# Designing an antibody Fv against a bacterial DUF3788 protein

The target is a bacterial DUF3788 domain-containing protein. The site addressed here consists mostly of loops, with a little helix and strand, and mixes acidic side chains with basic and hydrophobic ones.

Target sequence: MAEIMALSYFDDEGKKPSDNDLAEALGKTKPFWDEIIKHIAGHNEPITEEWHFGGKNWGWTMRVVRKKRRILYLTPCDGCYTTGIILGGRAMEVVRQTDFPPEIVEIINSSKKYAEGTAIRLEIRTKENLEATKKLADIKIAN

Starting antibody Fv: VH: QVQLQQSGPELVRPGVSVKISCKGSGYSGTRFFFHWVKQSHAESLEWIGVISGYDRKTNYNQKFKDKATMTVDISSSTAYLELARLTSEDSAIYYCARGHFQTNVMKYWGQGTLVTVSS VL: DIVMTQTPKFLLVSAGDKVTITCKASQSIVNRLTWYQQKPGQSPKLLIYYSKYQHAGVPDRFTGSGYGTDFTFTISTVQAEDLAVYFCQQTNSYPFTFGGGTKVEIK

The two are predicted to dock like this:
Amino acid sequence: MAEIMALSYFDDEGKKPSDNDLAEALGKTKPFWDEIIKHIAGHNEPITEEWHFGGKNWGWTMRVVRKKRRILYLTPCDGCYTTGIILGGRAMEVVRQTDFPPEIVEIINSSKKYAEGTAIRLEIRTKENLEATKKLADIKIAN
Amino acid sequence: QVQLQQSGPELVRPGVSVKISCKGSGYSGTRFFFHWVKQSHAESLEWIGVISGYDRKTNYNQKFKDKATMTVDISSSTAYLELARLTSEDSAIYYCARGHFQTNVMKYWGQGTLVTVSS
Amino acid sequence: DIVMTQTPKFLLVSAGDKVTITCKASQSIVNRLTWYQQKPGQSPKLLIYYSKYQHAGVPDRFTGSGYGTDFTFTISTVQAEDLAVYFCQQTNSYPFTFGGGTKVEIK
């Protein structure tokens, strides 16, 4: 059920994914991957794309880093990608006051809480999923 | 630009075995499944089974368990389907298809291999 | 084995018509339902996966819906090149069974 977040399409430690590799895996959702990175890089602050190999069970994931702060964790999957975001208590207060589609609200409400914050994971398959991710990223950056 | 190229048509007598190959190219990643599908006529697709291109594990449709043997050569990205003790009921087009283990959705299909079993 | 009952078996339509095909699973497959198109003399091609998501390059006129046991595939405005046999397949449980197919012909 909740284990989908971790398994990357790319499971070869010796081969970090190229842009062509990402396009093949993500299919129609590749533009959404590009768009979320561009969105976070907006407002004239460059981001760093940190690729990380988490072992053969997790594979390659990409961290979007802004001002030395990890904003999103992107995991390429078959026909989609997943995004992970950890939000502290102040950011979560803003989330509860923000409009999201009902299915996204349910995912947020069922997200597990840790000492470092609430870990929200979304599968990005549609434009609606992307727009929700943009909102969450903006809230994290602001708080 | 993923491609699956299957071996050519087979015309065989009843009782013999055939081995069909399916060579993949143009892929990324290592955790792919090779599926095999039998098409007896235009409106009949039957799933034979799947073999992992990663660890060679298989799952067979029970209907084909005594008929079909799937193998894979990981280094050459080639999957094989061996059909044993052929009868006229085995005459069909046999497809290979590749999907990622995450979805088991068969995104890429070979061109098919026609097997004709005649007396 | 999960039985996939696909209806209708045959449709004769005019260009511009709406085509609707249904698949019914003998038990819940949640959203693990895939639609394929097979044109004459060709291999099957993936159109829709997980009930409703279009594969890359698939025209917008091809859509899918459903959850659990009842699934629908729609071509909103059929075109001459859509002449094919369409198949559903479940990938929830082994063996990954197909529906019986729907032949779509254009007048």

All the structures and binding effects described here are computed predictions, not laboratory measurements. Numbering runs sequentially along each chain and follows no antibody scheme.

In the starting model, CDR-H1 meets target Asp11, Asp21 and Glu24, while CDR-H3 reaches from target Leu7 and Tyr9 to Asp78. The light chain lies against target Lys28, Gly79 and Arg125. Each candidate is built from and compared with the parent, meaning the best design so far, and its edits carry forward only if it ranks higher.

## CDR-H1 and CDR-H3

The first candidate combines heavy-chain Ser28Gln, Arg31His and Gln102Val, and it ranks far lower than the parent. In the parent, Ser28 hydrogen bonds to target Glu24, Arg31 forms a salt bridge with target Asp11, and Gln102 hydrogen bonds to the backbone of target Leu7 and Asp78. A valine side chain cannot make hydrogen bonds, and histidine is shorter than arginine and usually neutral. The candidate cannot be placed reliably on the target, so its new contacts are unknown and no single edit can be blamed.

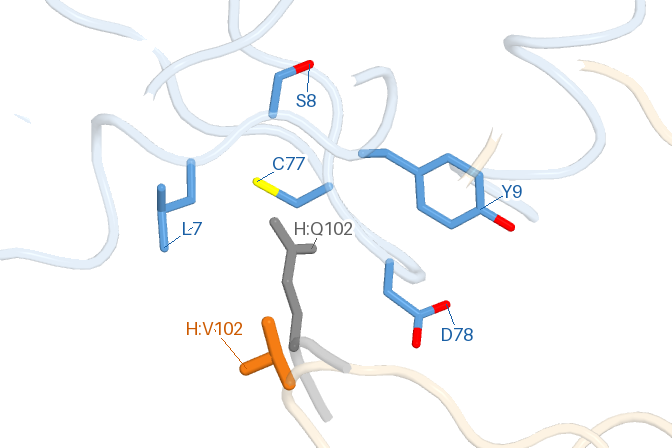
Heavy-chain Gln102Val overlaid on the parent's pose, with the old side chain in gray, the new one in orange, and target Leu7, Ser8, Tyr9, Cys77 and Asp78 in blue. Here and below, any dashes link polar atoms that lie close in one sampled model; the text follows the consensus of the predictions, so the two can differ.

Heavy-chain Phe32Ser, His100Ser and Phe101Gly together are predicted to impair binding severely. The parent's His100 rests against target Tyr9 and Asp78 and hydrogen bonds to the Tyr9 backbone. Phe101 leans on target Leu7, while Phe32 has no consistent partner. Removing all three rings plausibly costs both contact surface and loop shape, but no dependable binding geometry emerges to confirm that. The edits are dropped.

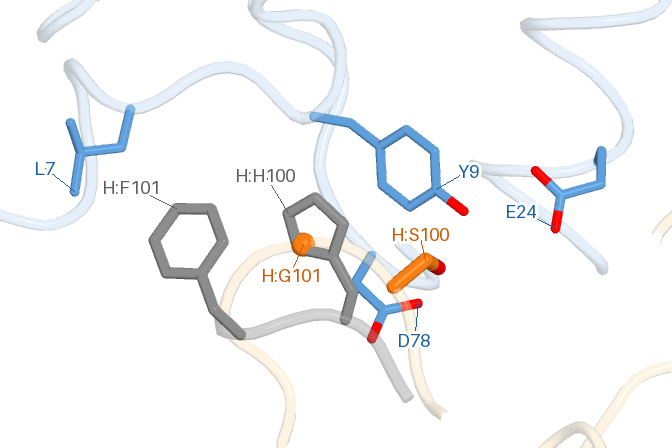
Heavy-chain His100Ser and Phe101Gly overlaid on the parent's pose, with target Leu7, Tyr9, Glu24 and Asp78.

On its own, heavy-chain Phe33Thr is expected to help, and this candidate becomes the parent. Neither phenylalanine nor threonine keeps a contact with the target here. The gain appears at heavy-chain Tyr27, which now lies against target Phe10 and Asp12 and hydrogen bonds to the Asp12 backbone. A reasonable inference is that the smaller side chain lets CDR-H1 settle differently against this target loop.

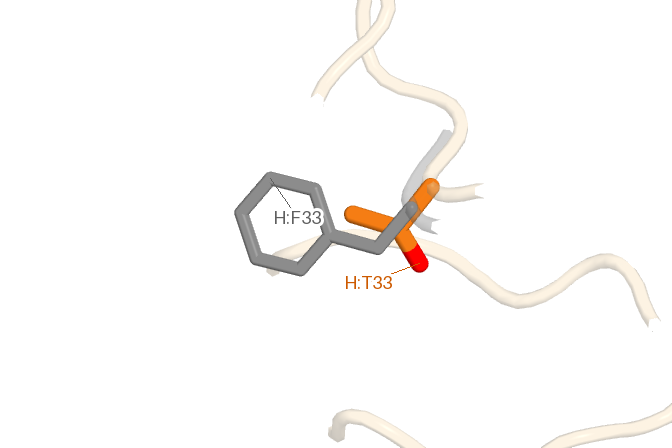
Heavy-chain Phe33Thr, with no target residue near enough to be drawn.

## The heavy-chain loops and the CDR-L2 region

With heavy-chain Ser28Asp and Phe32Gln plus light-chain Tyr49Ser, predicted binding is greatly reduced. In the new parent, heavy-chain Ser28 hydrogen bonds to target Asp12 and heavy-chain Phe32 sits against target Tyr9. Light-chain Tyr49, a framework residue, hydrogen bonds to the backbone of target Gly79. Aspartate would bring negative charge to an acidic patch, glutamine gives up the aromatic ring, and serine probably lacks tyrosine's reach. These remain possibilities, because the candidate's position on the target is uncertain.

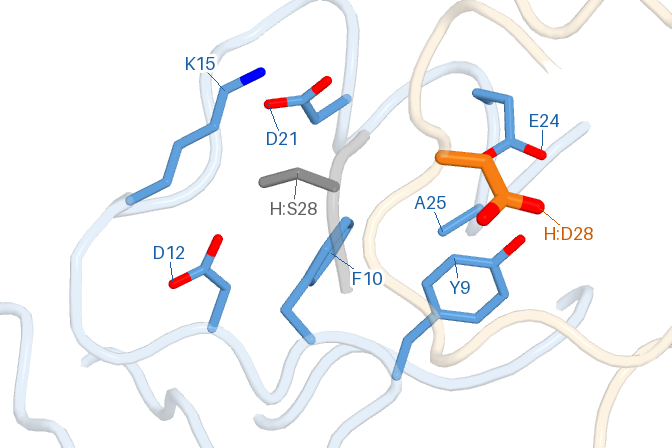
Heavy-chain Ser28Asp overlaid on the parent's pose, among target residues including Asp12, Lys15, Asp21 and Glu24.

A candidate carrying heavy-chain Thr30Gln and His100Val with light-chain Tyr53Phe ranks much worse. In the parent, Thr30 holds target Asp11 through backbone and side-chain hydrogen bonds, His100 bonds to the backbone of target Tyr9, and Tyr53 rests on target Arg125. The new contacts cannot be read with confidence. Phenylalanine preserves the light-chain ring, so the heavy-chain edits look more disruptive: glutamine may be too long for threonine's place, and valine lacks histidine's polar ring. Neither is tested alone.

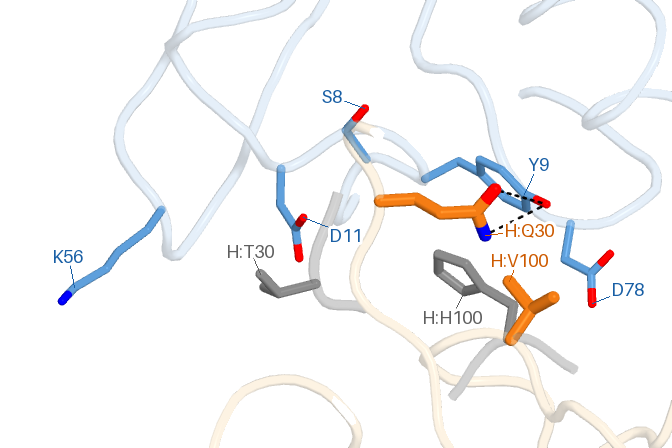
Heavy-chain His100Val and Thr30Gln, with target Ser8, Tyr9, Asp11, Lys56 and Asp78.

Combining heavy-chain Tyr54Ala with light-chain Tyr49Pro and Tyr53Ile is expected to hurt badly. In the parent, these tyrosines meet target Lys56, the Gly79 backbone and Arg125, respectively. Aromatic faces suit the long side chains of lysine and arginine, and proline could also distort the framework leading into CDR-L2. The prediction settles on no clear complex, which leaves the cause unresolved.

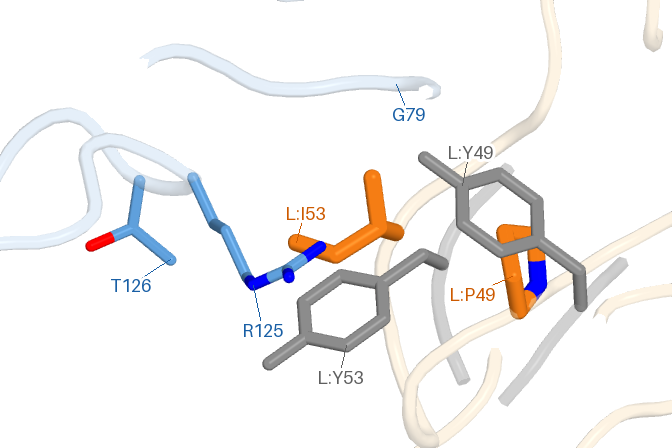
Light-chain Tyr53Ile and Tyr49Pro, with target Gly79, Arg125 and Thr126.

## The CDR-H3 base and the edge of CDR-H1

Heavy-chain Gly53Leu, Lys107Arg and Tyr108Arg are predicted to improve binding, and all three carry forward. Tyr108 touches and hydrogen bonds to target Glu24, whereas Arg108 forms a salt bridge with it. Lys107 is shared between target Glu24 and Asp78, whereas Arg107 concentrates on Asp78, lying against it as well as pairing with its charge. Giving each acid its own arginine plausibly explains the gain. Position 53 in CDR-H2 has no consistent target contact before or after, although an indirect contribution from leucine cannot be excluded.

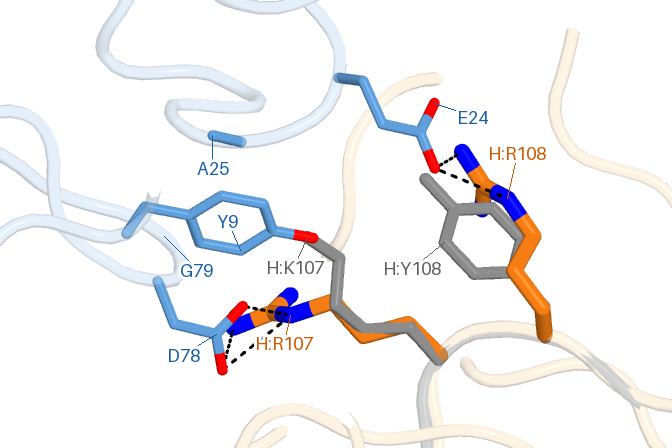
Heavy-chain Lys107Arg and Tyr108Arg, with target Tyr9, Glu24, Ala25, Asp78 and Gly79.

The single edit heavy-chain Arg108Asp ranks far lower than this new parent. The salt bridge with target Glu24 gives way to a close approach between negative charges. Heavy-chain Arg98 picks up a salt bridge to Glu24, but heavy-chain Tyr27 loses its hold on target Phe10 and Asp12. Repulsion is the likely cause, which fits the order seen here: neutral tyrosine is workable, arginine belongs to a better design, and aspartate is strongly disfavored.

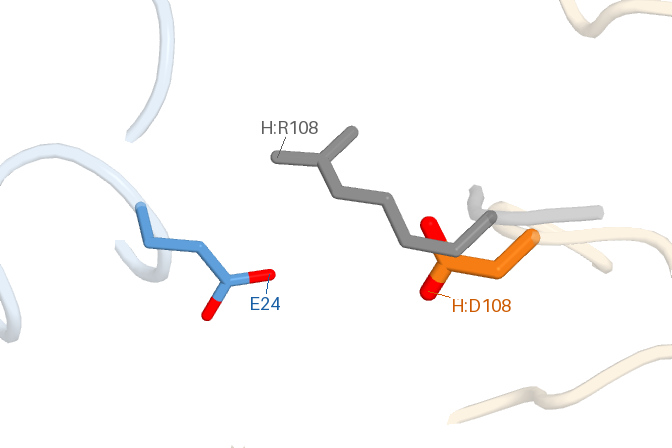
Heavy-chain Arg108Asp beside target Glu24.

Heavy-chain Ser28Thr leaves predicted binding essentially unchanged. Both side chains offer a hydroxyl, and both hydrogen bond to target Asp12. The extra methyl group seems to be accommodated without adding anything, so the parent keeps serine.

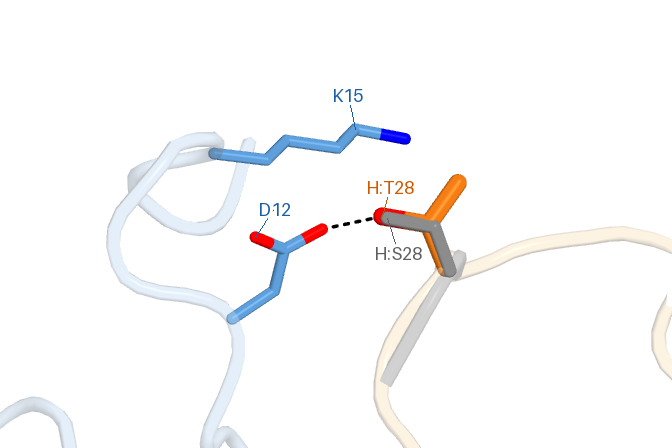
Heavy-chain Ser28Thr, with target Asp12 and Lys15.

When heavy-chain Ser28Val and Arg107Lys accompany light-chain Ser51Ala, the candidate ranks worse. Val28 only grazes target Asp12 and loses serine's hydrogen bond. Lys107 keeps the salt bridge to target Asp78 and bonds to the backbone of target Glu24 and Ala25, but lacks arginine's packing against Asp78. Light-chain position 51 makes no regular target contact in either form. Since valine resembles the tolerated threonine in shape, the missing hydroxyl is a reasonable suspect, though the other edits could be responsible too.

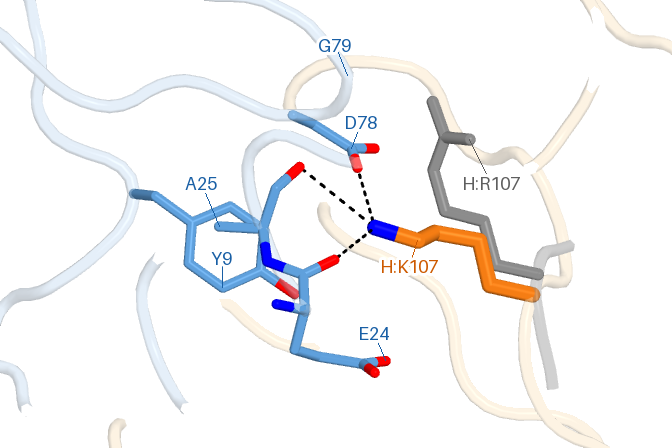
Heavy-chain Arg107Lys, with target Tyr9, Glu24, Ala25, Asp78 and Gly79.

Heavy-chain Gly26Val and Arg107Leu, together with light-chain Tyr50Phe, are predicted to impair binding sharply. In the parent, Gly26 only brushes target Lys15, and Tyr50 is similarly marginal at target Arg125. The clearest chemical loss is at heavy-chain position 107, where leucine cannot pair with the charge of target Asp78. Replacing glycine might also strain CDR-H1, and without a trustworthy model of the complex these explanations stay tentative.

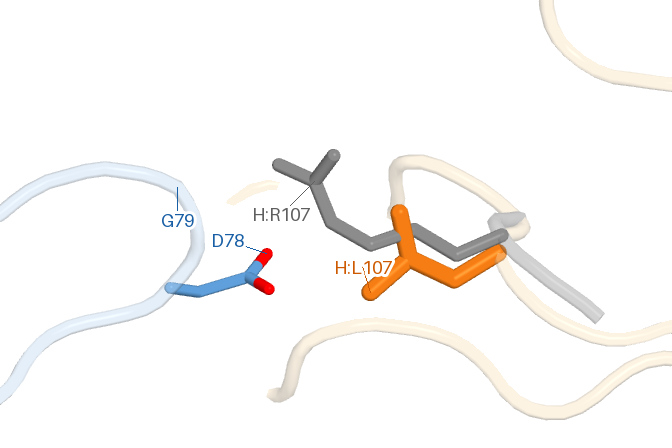
Heavy-chain Arg107Leu overlaid on the parent's pose, with target Asp78 and Gly79.

## The rim of the interface

With heavy-chain Tyr54Lys and light-chain Val30Asn and Phe96Tyr, predicted binding is improved, making this candidate the parent. Heavy-chain Tyr54 has no persistent target contact by this stage, and the lysine replacing it just skims target Lys56. Neither light-chain position engages the target consistently before or after. The contacts do not explain this gain, and the credit belongs to the three edits as a set.

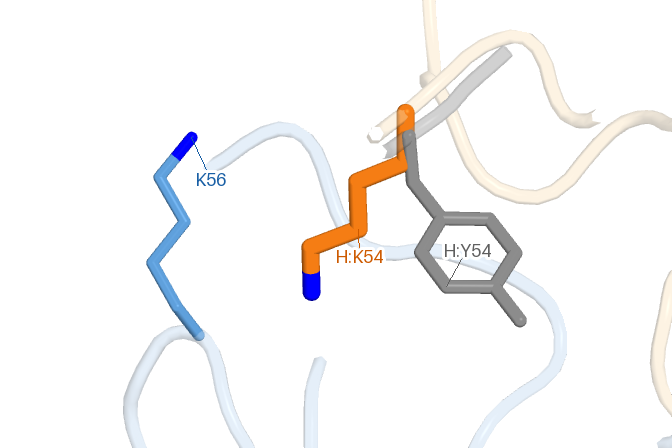
Heavy-chain Tyr54Lys near target Lys56.

## Around target Leu7, Asp11 and Asp78

Heavy-chain Phe101Leu ranks about level with the parent and is not kept. Phenylalanine rests against target Leu7, while leucine makes no lasting target contact. That hydrophobic contact therefore seems to contribute little. This points some suspicion toward the other edits in the earlier candidate containing heavy-chain Phe101Gly, although glycine is a much more drastic replacement than leucine.

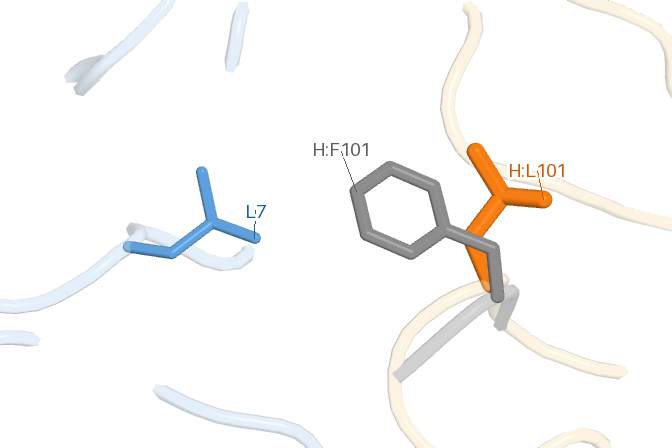
Heavy-chain Phe101Leu with target Leu7.

Heavy-chain Arg31Leu is expected to make little difference, and arginine stays. Arg31 forms a salt bridge with target Asp11, touches target Leu7, and hydrogen bonds to the backbone of target Ser8, Lys56 and Asn57. Leucine retains only the packing against Asp11. Perhaps arginine's polar bonds barely repay the cost of ordering its flexible side chain and stripping away its water. A residue can look heavily engaged and still be replaceable.

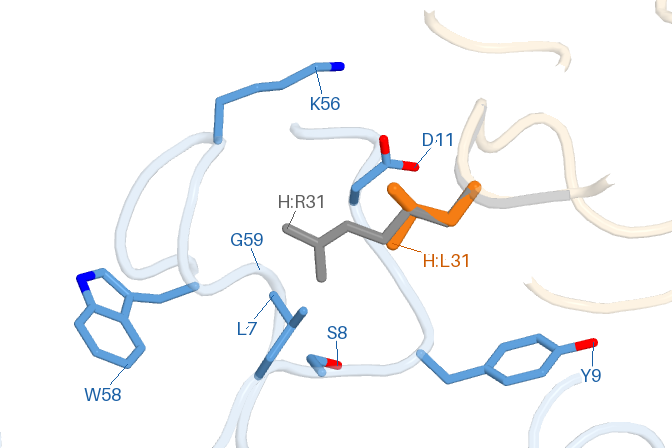
Heavy-chain Arg31Leu among target residues including Leu7, Ser8, Asp11 and Lys56.

Heavy-chain Arg107Tyr and Arg108Gly with light-chain Tyr49Arg give a candidate that ranks far worse. The heavy-chain edits remove the positive partners of target Asp78 and Glu24, and the light-chain edit replaces the tyrosine bonded to the backbone of target Gly79. The added arginine evidently does not compensate, and it might be repelled by target Arg125. No reliable arrangement is predicted, so the individual effects are unknown.

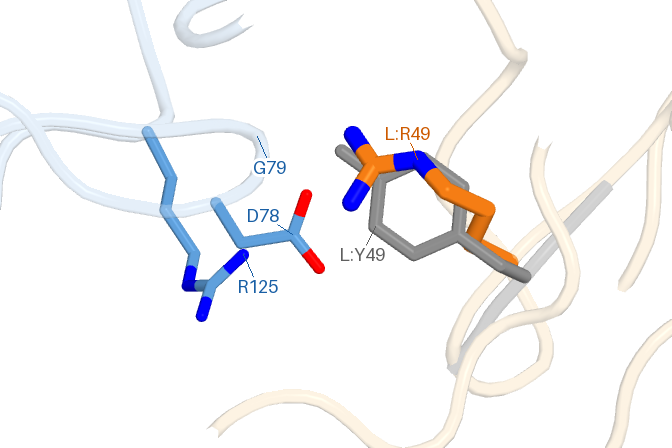
Light-chain Tyr49Arg overlaid on the parent's pose, with target Asp78, Gly79 and Arg125.

## The whole interface

The best design carries heavy-chain Phe33Thr, Gly53Leu, Tyr54Lys, Lys107Arg and Tyr108Arg, plus light-chain Val30Asn and Phe96Tyr. It ranks far higher than the starting Fv, and its interface is predicted with confidence.

Final sequence: VH: QVQLQQSGPELVRPGVSVKISCKGSGYSGTRFTFHWVKQSHAESLEWIGVISLKDRKTNYNQKFKDKATMTVDISSSTAYLELARLTSEDSAIYYCARGHFQTNVMRRWGQGTLVTVSS VL: DIVMTQTPKFLLVSAGDKVTITCKASQSINNRLTWYQQKPGQSPKLLIYYSKYQHAGVPDRFTGSGYGTDFTFTISTVQAEDLAVYFCQQTNSYPYTFGGGTKVEIK

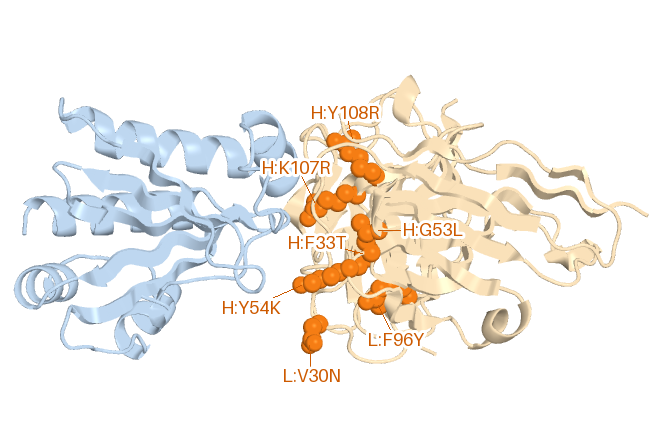
The final complex, with the target in pale blue, the binder in pale orange, and side chains that differ from the start as orange spheres.

The predictions favor a binder that meets this target's acids with positive charges and hydrogen-bond donors. On the heavy chain, that means arginine at 107 for target Asp78, arginine at 108 for target Glu24, serine or threonine at 28 for target Asp12, and threonine at 30 for target Asp11. They also favor threonine over phenylalanine at heavy-chain 33, apparently because it helps heavy-chain Tyr27 lie against target Phe10 and Asp12.

The best models keep heavy-chain His100 and Gln102 and light-chain Tyr49 as polar partners for the target's backbone. They also keep the aromatic rings of heavy-chain Phe32 and light-chain Tyr53 against target Tyr9 and Arg125. These residues, like heavy-chain Thr30, are changed only in combinations, so their individual importance is less certain. Heavy-chain positions 31 and 101 are more forgiving, and each accepts leucine.

The clearest thing to avoid is an acidic side chain facing target Glu24. The predictions also disfavor combinations that remove positive charge from the base of CDR-H3 or strip away several hydrogen-bonding and aromatic contacts at once.